Interviewer: The target is a type II toxin-antitoxin system HicB family antitoxin from a Bacteroidales bacterium: MKKKVTAVIETGPDHRYSIYSCDECLPYGVIGTGDTIPEAKEDFMCAYEEVKASIVESGEPFIDAEFVFRYDIPSFLQEFAYAFTLSGLERITGINQKQLGHYVSGYRKPSAKTIRRMEEGIHKFCEHLSEIHFVGV

The starting nanobody, numbered sequentially, is: DVQLVESGGGLVQPGGSLRLSCAASESIFRYPNMAWYRQGPGEQRELVAVINRRGSTKYADSVKGRFTISRDNAKNMVYLLMSNLRPEDTAVYYCNRYGPGPWGQGTQVTVSS

The two are predicted to dock like this:
Amino acid sequence: MKKKVTAVIETGPDHRYSIYSCDECLPYGVIGTGDTIPEAKEDFMCAYEEVKASIVESGEPFIDAEFVFRYDIPSFLQEFAYAFTLSGLERITGINQKQLGHYVSGYRKPSAKTIRRMEEGIHKFCEHLSEIHFVGV
Amino acid sequence: DVQLVESGGGLVQPGGSLRLSCAASESIFRYPNMAWYRQGPGEQRELVAVINRRGSTKYADSVKGRFTISRDNAKNMVYLLMSNLRPEDTAVYYCNRYGPGPWGQGTQVTVSS
């Protein structure tokens, strides 16, 4: 039976992506990196298979994992910077753009309440976009 | 059965540098990940840095930009280069396969003025 485990996507100071498993539920850890999210996920999954092979080869019991990838706020902001300005995200989420900038720089960590507001705002915006219809069709 | 040997600790002044070494048995080094942990007086052991076989790394926030983990796969060695050391870095440092065990004796790092 596979355990569902969060794999956190974060950014480093070099703007590469890092993915690591949050591992208190597993007797092993996994990390991966890449210049893009797909590359980092691929590296992470390759690393997982290497850990699995090594544990199985040692004769130890292996606990299978199913990973759920979750963004931290800075990684989301970096990945979607091409589509959103900080002032635009303020309109969408209600979170002050100076605070958003502090999250990008790592100067401040968002609270759980702030994370929920961010997610709710983004989801409502996506629902609004999906209802757009243009004249002339 | 000796599986991990940490070395290179010592007494240094704040702002100083040390390079820790970890010799791992072949059975430990077979795992793709290697890590450094540390345990200060009266504290729980905490992760410091991880490196995988591909060279991907992760660092604790408290050491980012000051510490560098590296590995030599041909020699089954892992290293931790510690720069700009602070009194808060005082701890016994352990290497491990990024998992529950086994653990070595560790190497003491003491940073004091």
């Amino acid at each position: 039976m596979k355990k569902k485990v969060t794999a956190v996507i974060e950014t480093g100071p070099d703007h590469r992506y890092s993915i690591y498993s949050c591992d208190e539920c597993l007797p092993y850890g996994v990390i991966g990196t890449g210049d893009t999210i797909p590359e980092a996920k691929e590296d992470f999954m390759c690393a997982y298979e290497e850990v699995k092979a090594s544990i199985v080869e040692s004769g130890e019991p292996f606990i299978d994992a199913e990973f759920v990838f979750r963004y931290d706020i800075p990684s989301f902001l970096q990945e979607f910077a091409y589509a959103f300005t900080l002032s635009g995200l303020e309109r969408i989420t209600g979170i002050n753009q100076k605070q958003l900038g502090h999250y990008v720089s790592g100067y401040r960590k968002p609270s759980a309440k702030t994370i929920r507001r961010m997610e709710e705002g983004i989801h409502k915006f996506c629902e609004h976009l999906s209802e757009i219809h243009f004249v002339g069709v | 059965d000796v599986q991990l040997v940490e070395s290179g600790g010592g007494l240094v002044q704040p702002g100083g540098s040390l390079r820790l070494s970890c010799a791992a048995s072949e059975s430990i080094f077979r795992y793709p990940n290697m890590a450094w942990y540390r345990q200060g007086p009266g504290e729980q052991r905490e992760l410091v840095a991880v490196i995988n076989r591909r060279g991907s790394t992760k660092y604790a926030d408290s050491v980012k930009g000051r510490f560098t983990i590296s590995r030599d796969n041909a020699k089954n060695m892992v290293y931790l280069l510690m720069s700009n050391l602070r009194p808060e870095d005082t701890a016994v440092y352990y290497c491990n396969r990024y998992g529950p065990g086994p653990w070595g004796q560790g190497t003491q790092v003491t940073v004091s003025s």

Designer: Every structure and binding outcome here is a computed prediction, with nothing measured in an experiment.

Interviewer: Round one makes the binder mutations R54Y and Y98D. R54 forms salt bridges with target D43 and E50, while Y98 rests against target G29, their backbones hydrogen-bonded. What happens?

Designer: The pair is predicted to diminish binding sharply, so the starting design remains the reference, our best so far. No reliable pose emerges. Losing a positive charge beside acidic residues may hurt, as may losing the ring at 98.

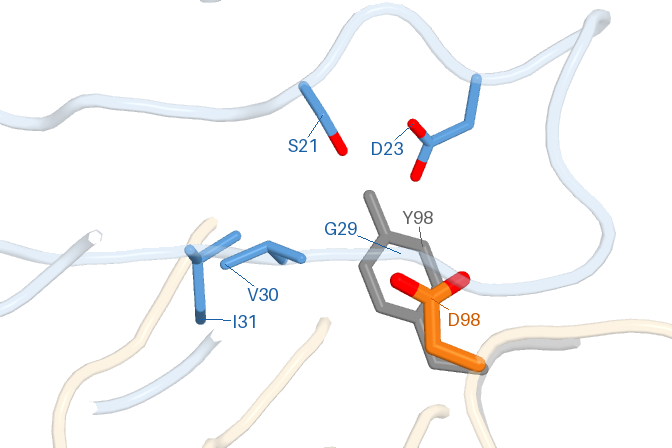
Y98D overlaid on the earlier pose near target G29, V30 and I31, with the old side chain gray, the new one orange and target residues blue. Dashes in these pictures mark polar contacts in a single prediction; the text follows the consensus of the predictions, so the two can differ.

Interviewer: Next come Y31V and N52V. Binder Y31 touches target S54 and I55 and hydrogen-bonds to E60. Binder N52 lies against target I31 and bonds to its backbone.

Designer: Predicted binding diminishes greatly, and the binder cannot be placed with confidence. Valine's side chain cannot form hydrogen bonds, which could matter at either position.

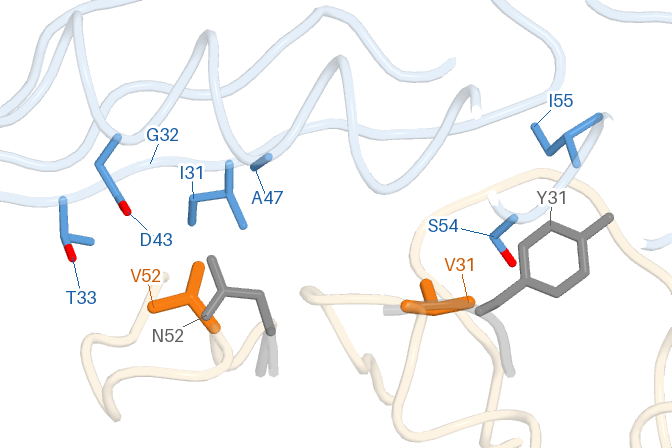
N52V and Y31V with target I31, D43, S54 and I55.

Interviewer: What about R54Y, S56Y and T57S? R54 has its salt bridges, S56 hydrogen-bonds to target T33 and D43, and T57 grazes target S18, I31 and T33.

Designer: Together they are predicted to diminish binding. The pose is uncertain, but bulky rings may fit poorly into the polar network around target D43.

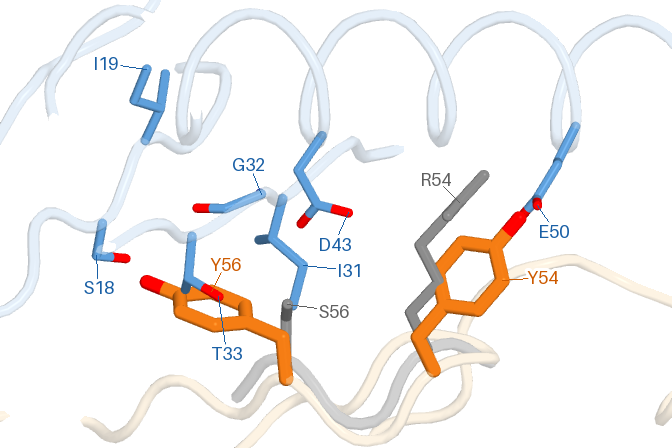
S56Y and R54Y overlaid on the earlier pose near target T33, D43 and E50.

Interviewer: And R54E alone, reversing the charge that pairs with target D43 and E50?

Designer: That diminishes predicted binding. There is no dependable structure, though repulsion between glutamate and those acids is a plausible cause.

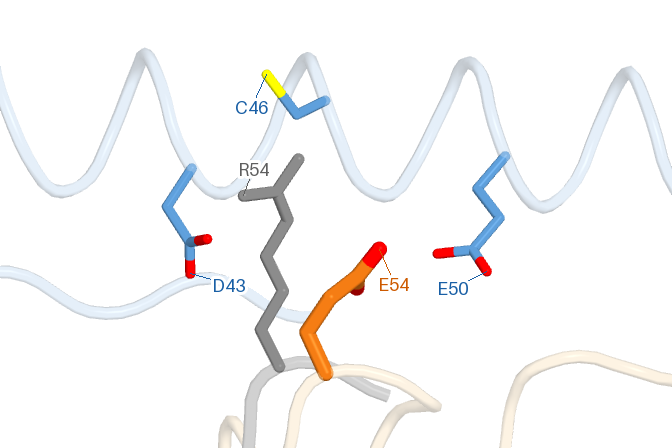
R54E with target D43, C46 and E50.

Interviewer: N52F replaces the amide that bonds to the backbone of target I31. How does it fare?

Designer: It is predicted to diminish binding severely, leaving no trustworthy pose. Phenylalanine cannot supply that bond and may be too large for the site.

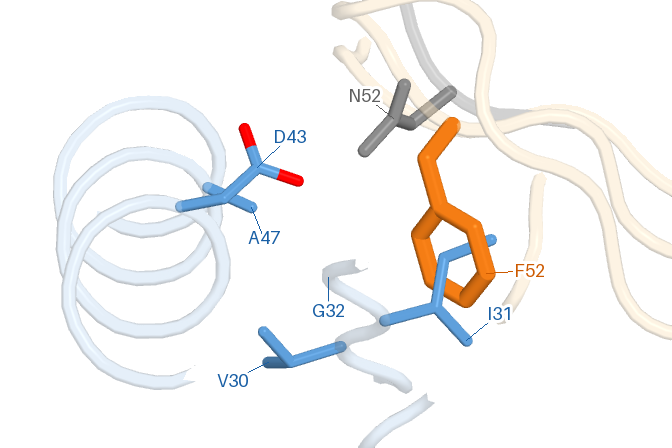
N52F overlaid on the earlier pose near target I31, G32 and D43.

Interviewer: Round six pairs I28A with K58R. I28 has no lasting contact, while K58 forms a salt bridge with target E10 and leans on Y20.

Designer: These are predicted to boost binding, and both enter the reference. R58 keeps lysine's partners. Binder P32 gains contact with target S54 as binder Y31 loses it, and binder R53 meets target E50. The contacts don't reveal which mutation helps.

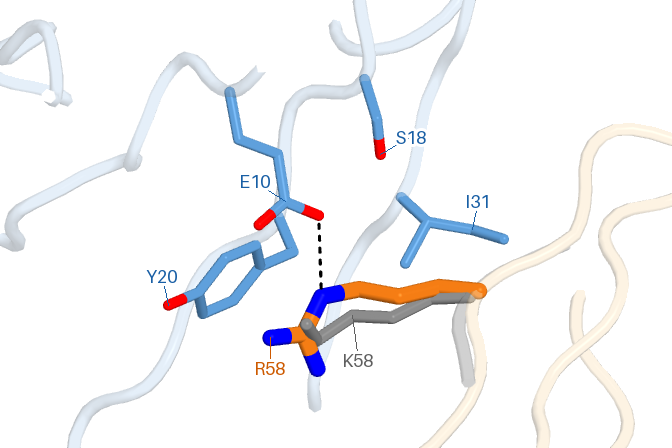
K58R with target E10, S18, Y20 and I31.

Interviewer: Now Y31G and N52Q. In this reference, Y31 has no stable partner, and N52 hydrogen-bonds to target D43 as well as the I31 backbone.

Designer: Binding is expected to diminish. G31 only brushes target S54, and Q52 makes glancing contacts without asparagine's bonds. Binder R54 also loses a bond to the target D43 backbone. Glutamine's extra carbon may misplace the amide, or glycine may loosen its loop.

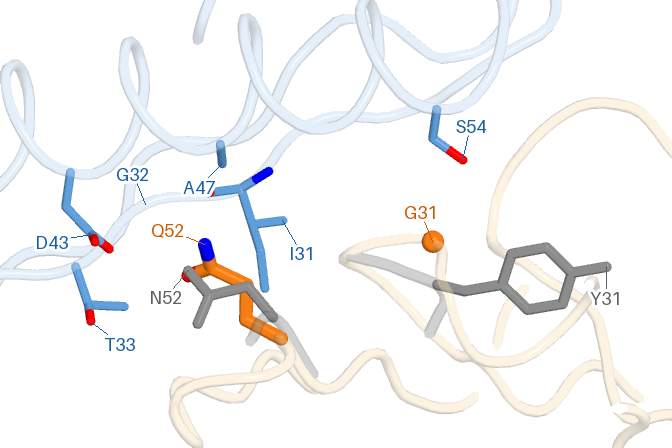
N52Q and Y31G with target I31, T33, D43 and S54.

Interviewer: Round eight combines Y31L, N52Y and R58N. That changes the unengaged Y31, the hydrogen-bonding N52, and R58, which contacts target E10 and Y20.

Designer: The combination is predicted to diminish binding greatly. No convincing pose appears. A ring at 52 is a suspect, given N52F, but the other mutations could contribute.

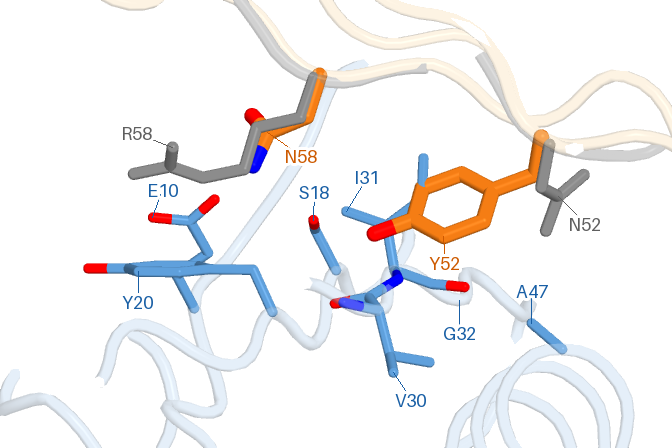
N52Y and R58N overlaid on the earlier pose near target E10, Y20 and I31.

Interviewer: What does R54D do? The arginine pairs with target D43 and E50 and also bonds to the D43 backbone.

Designer: It diminishes modelled binding. D54 finds a salt bridge with target R16 and a hydrogen bond to T33, but binder N52 loses its bonds to target I31 and D43. As with glutamate, an acid seems a poor substitute beside this acidic patch.

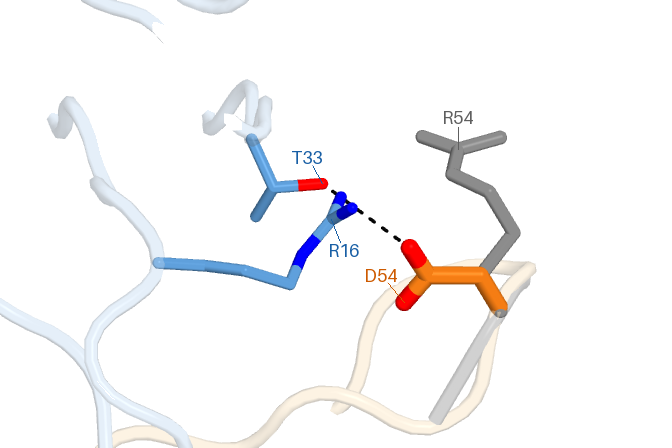
R54D with target R16 and T33, the old binder overlaid on the new pose.

Interviewer: Round ten is N33I. Binder N33 hydrogen-bonds to the backbone of target G29.

Designer: This is predicted to boost binding and joins the reference. I33 nestles against target V30 and V51, and binder Y31 also reaches V51. Covering those nonpolar valines probably outweighs the hydrogen bonds to G29 lost from binder positions 33 and 98.

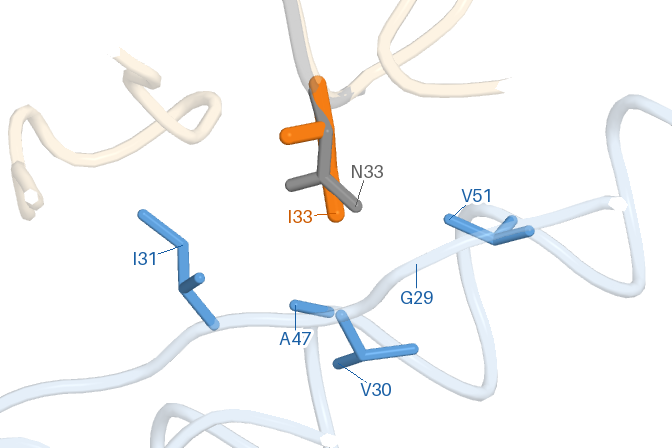
N33I with target G29, V30 and V51.

Interviewer: How about P100A, where the proline sits against target P27?

Designer: Predicted binding is essentially unchanged, so the reference stands. A100 only skims P27, and the salt bridge from binder R97 to target E60 disappears. Neither contact appears essential.

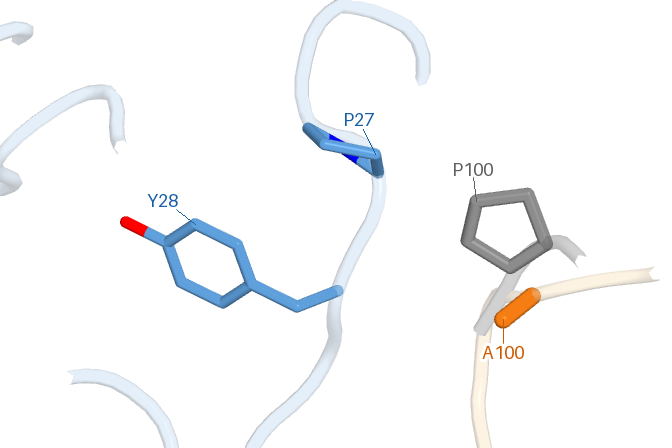
P100A with target P27 and Y28.

Interviewer: Then R58V. The arginine now pairs with target E10 and lies against Y20 and I31.

Designer: Binding is predicted to stay about level, and the reference keeps arginine. V58 retains only the I31 contact, suggesting that compact nonpolar packing can serve here without a salt bridge.

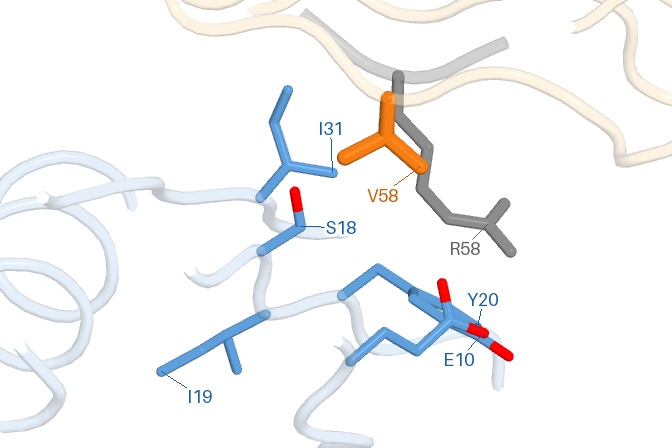
R58V with target E10, Y20 and I31.

Interviewer: Round thirteen makes R97P and Y98Q. R97 pairs with target E60, and Y98 covers target G29 and V30.

Designer: Predicted binding diminishes steeply, with no credible pose. The E60 bridge looked dispensable in round eleven, so proline's backbone constraint or the missing ring seems the likelier cause.

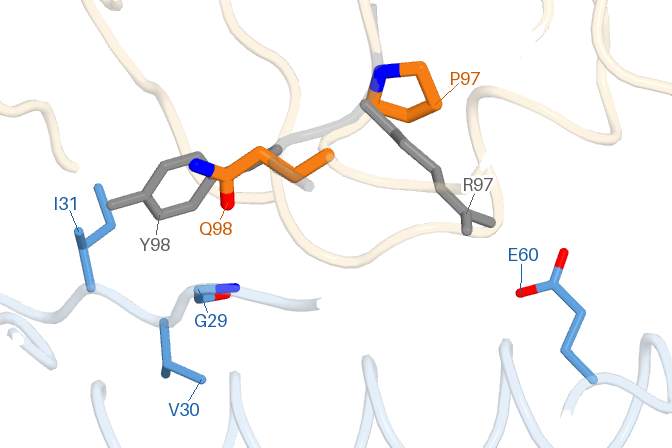
Y98Q and R97P overlaid on the earlier pose near target G29, V30 and E60.

Interviewer: What of R58Y, again replacing the arginine that meets target E10, Y20 and I31?

Designer: It is predicted to diminish binding greatly. Y58 touches target S18 and I31. Binder Y98 regains its backbone bond to target G29, but binder N52 loses its bond to I31, and binder S56 leaves target G32. Since valine is tolerated, the ring's bulk probably matters more than the lost charge.

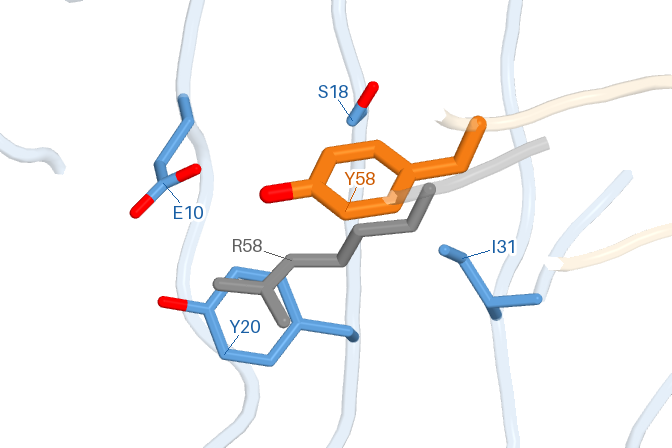
R58Y with target E10, S18, Y20 and I31.

Interviewer: Next is T57P, at a threonine that lightly touches target I31 and T33.

Designer: Predicted binding hardly moves, and the mutation is not kept. Proline makes the same faint contacts, so this side chain probably contributes little. Binder R97 and Y98 lose touch with target E60 and V30, respectively, at no evident cost.

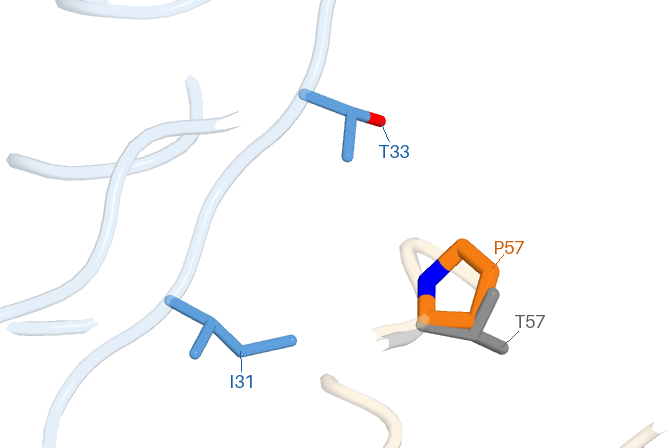
T57P with target I31 and T33.

Interviewer: And Y98H, changing the ring that lies over target G29 and V30?

Designer: Histidine is predicted to diminish binding. It touches G29 and restores the backbone bond there, but misses V30. Binder R97 and P100 also lose their contacts. A smaller, more polar ring may cover this surface less well.

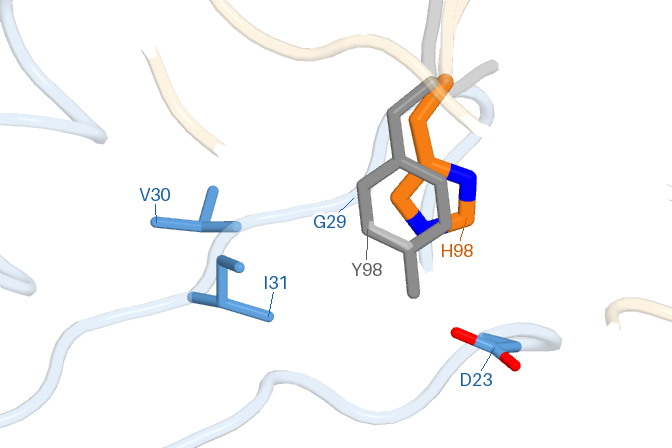
Y98H with target D23, G29, V30 and I31.

Interviewer: Round seventeen combines Y31L, Y98F and P100A. Y31 touches target V51 and I55, Y98 target G29 and V30, and P100 target P27.

Designer: The set is predicted to boost binding and becomes the reference. F98 spreads across target C22, G29, V30 and I31, with the backbone bond to G29. L31 has no consistent contact, and A100 grazes P27. Binder R30 and P32 engage target S54, while binder R97 loses its salt bridge. Phenylalanine's broader packing is a plausible explanation, though it is never tested alone.

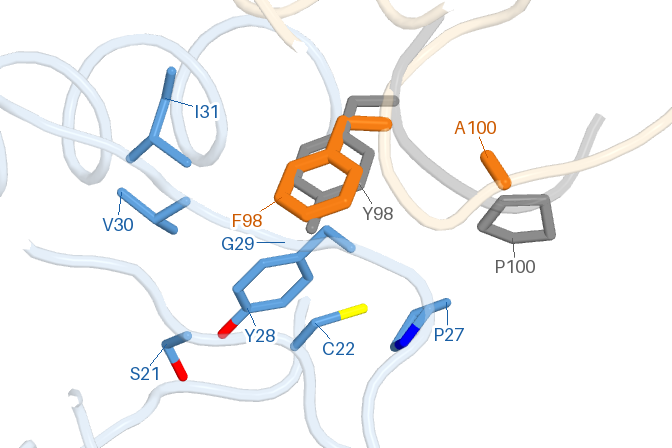
Y98F and P100A with target C22, P27, G29, V30 and I31.

Interviewer: What about F29R with F98N? Binder F29 just brushes target S54, while F98 covers that patch around target V30.

Designer: They are predicted to diminish binding, so neither is kept. The binder shifts. R29 finds no steady partner, N98 touches target Y28 and bonds to the G29 backbone, and binder P32 leaves target E50 and V51. Removing the ring may release an anchor, although F29R could also disturb its own loop.

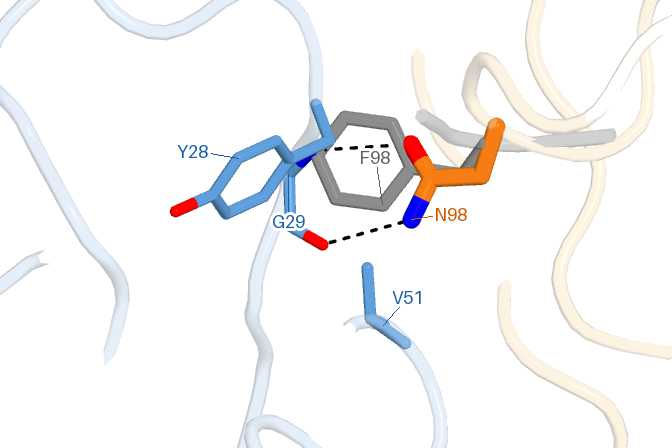
F98N with target Y28, G29 and V51, the old binder overlaid on the new pose.

Interviewer: Which design comes out best overall?

Designer: The one from round seventeen, carrying I28A, Y31L, N33I, K58R, Y98F and P100A. Together these are predicted to boost binding greatly over the start, with a confidently modelled interface. Its sequence is: DVQLVESGGGLVQPGGSLRLSCAASESAFRLPIMAWYRQGPGEQRELVAVINRRGSTRYADSVKGRFTISRDNAKNMVYLLMSNLRPEDTAVYYCNRFGAGPWGQGTQVTVSS

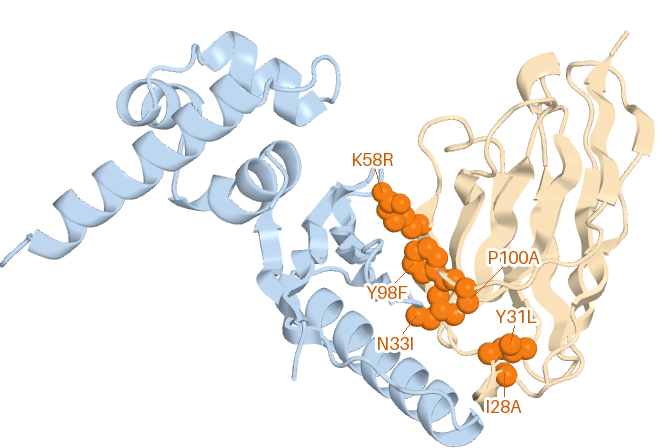
The final complex, with the target pale blue, the binder pale orange and side chains that differ from the start as orange spheres.

Interviewer: So what does this target want from a binder?

Designer: The predictions favor nonpolar side chains around target V30: isoleucine at binder position 33, which also reaches target V51, and a large hydrophobic ring at 98. On the polar side, they favor R54 against target D43 and E50, and the compact amide of N52 bonding to target D43 and the I31 backbone. Binder S56 joins that network, though its contribution is never isolated. Position 58 accepts arginine or valine, while 57 tolerates proline and 100 alanine.

They disfavor acids at 54, bulky rings at 52 or 58, and smaller polar residues at 98. A new hydrogen bond or salt bridge is no assurance of better predicted binding when neighboring contacts are lost along the way.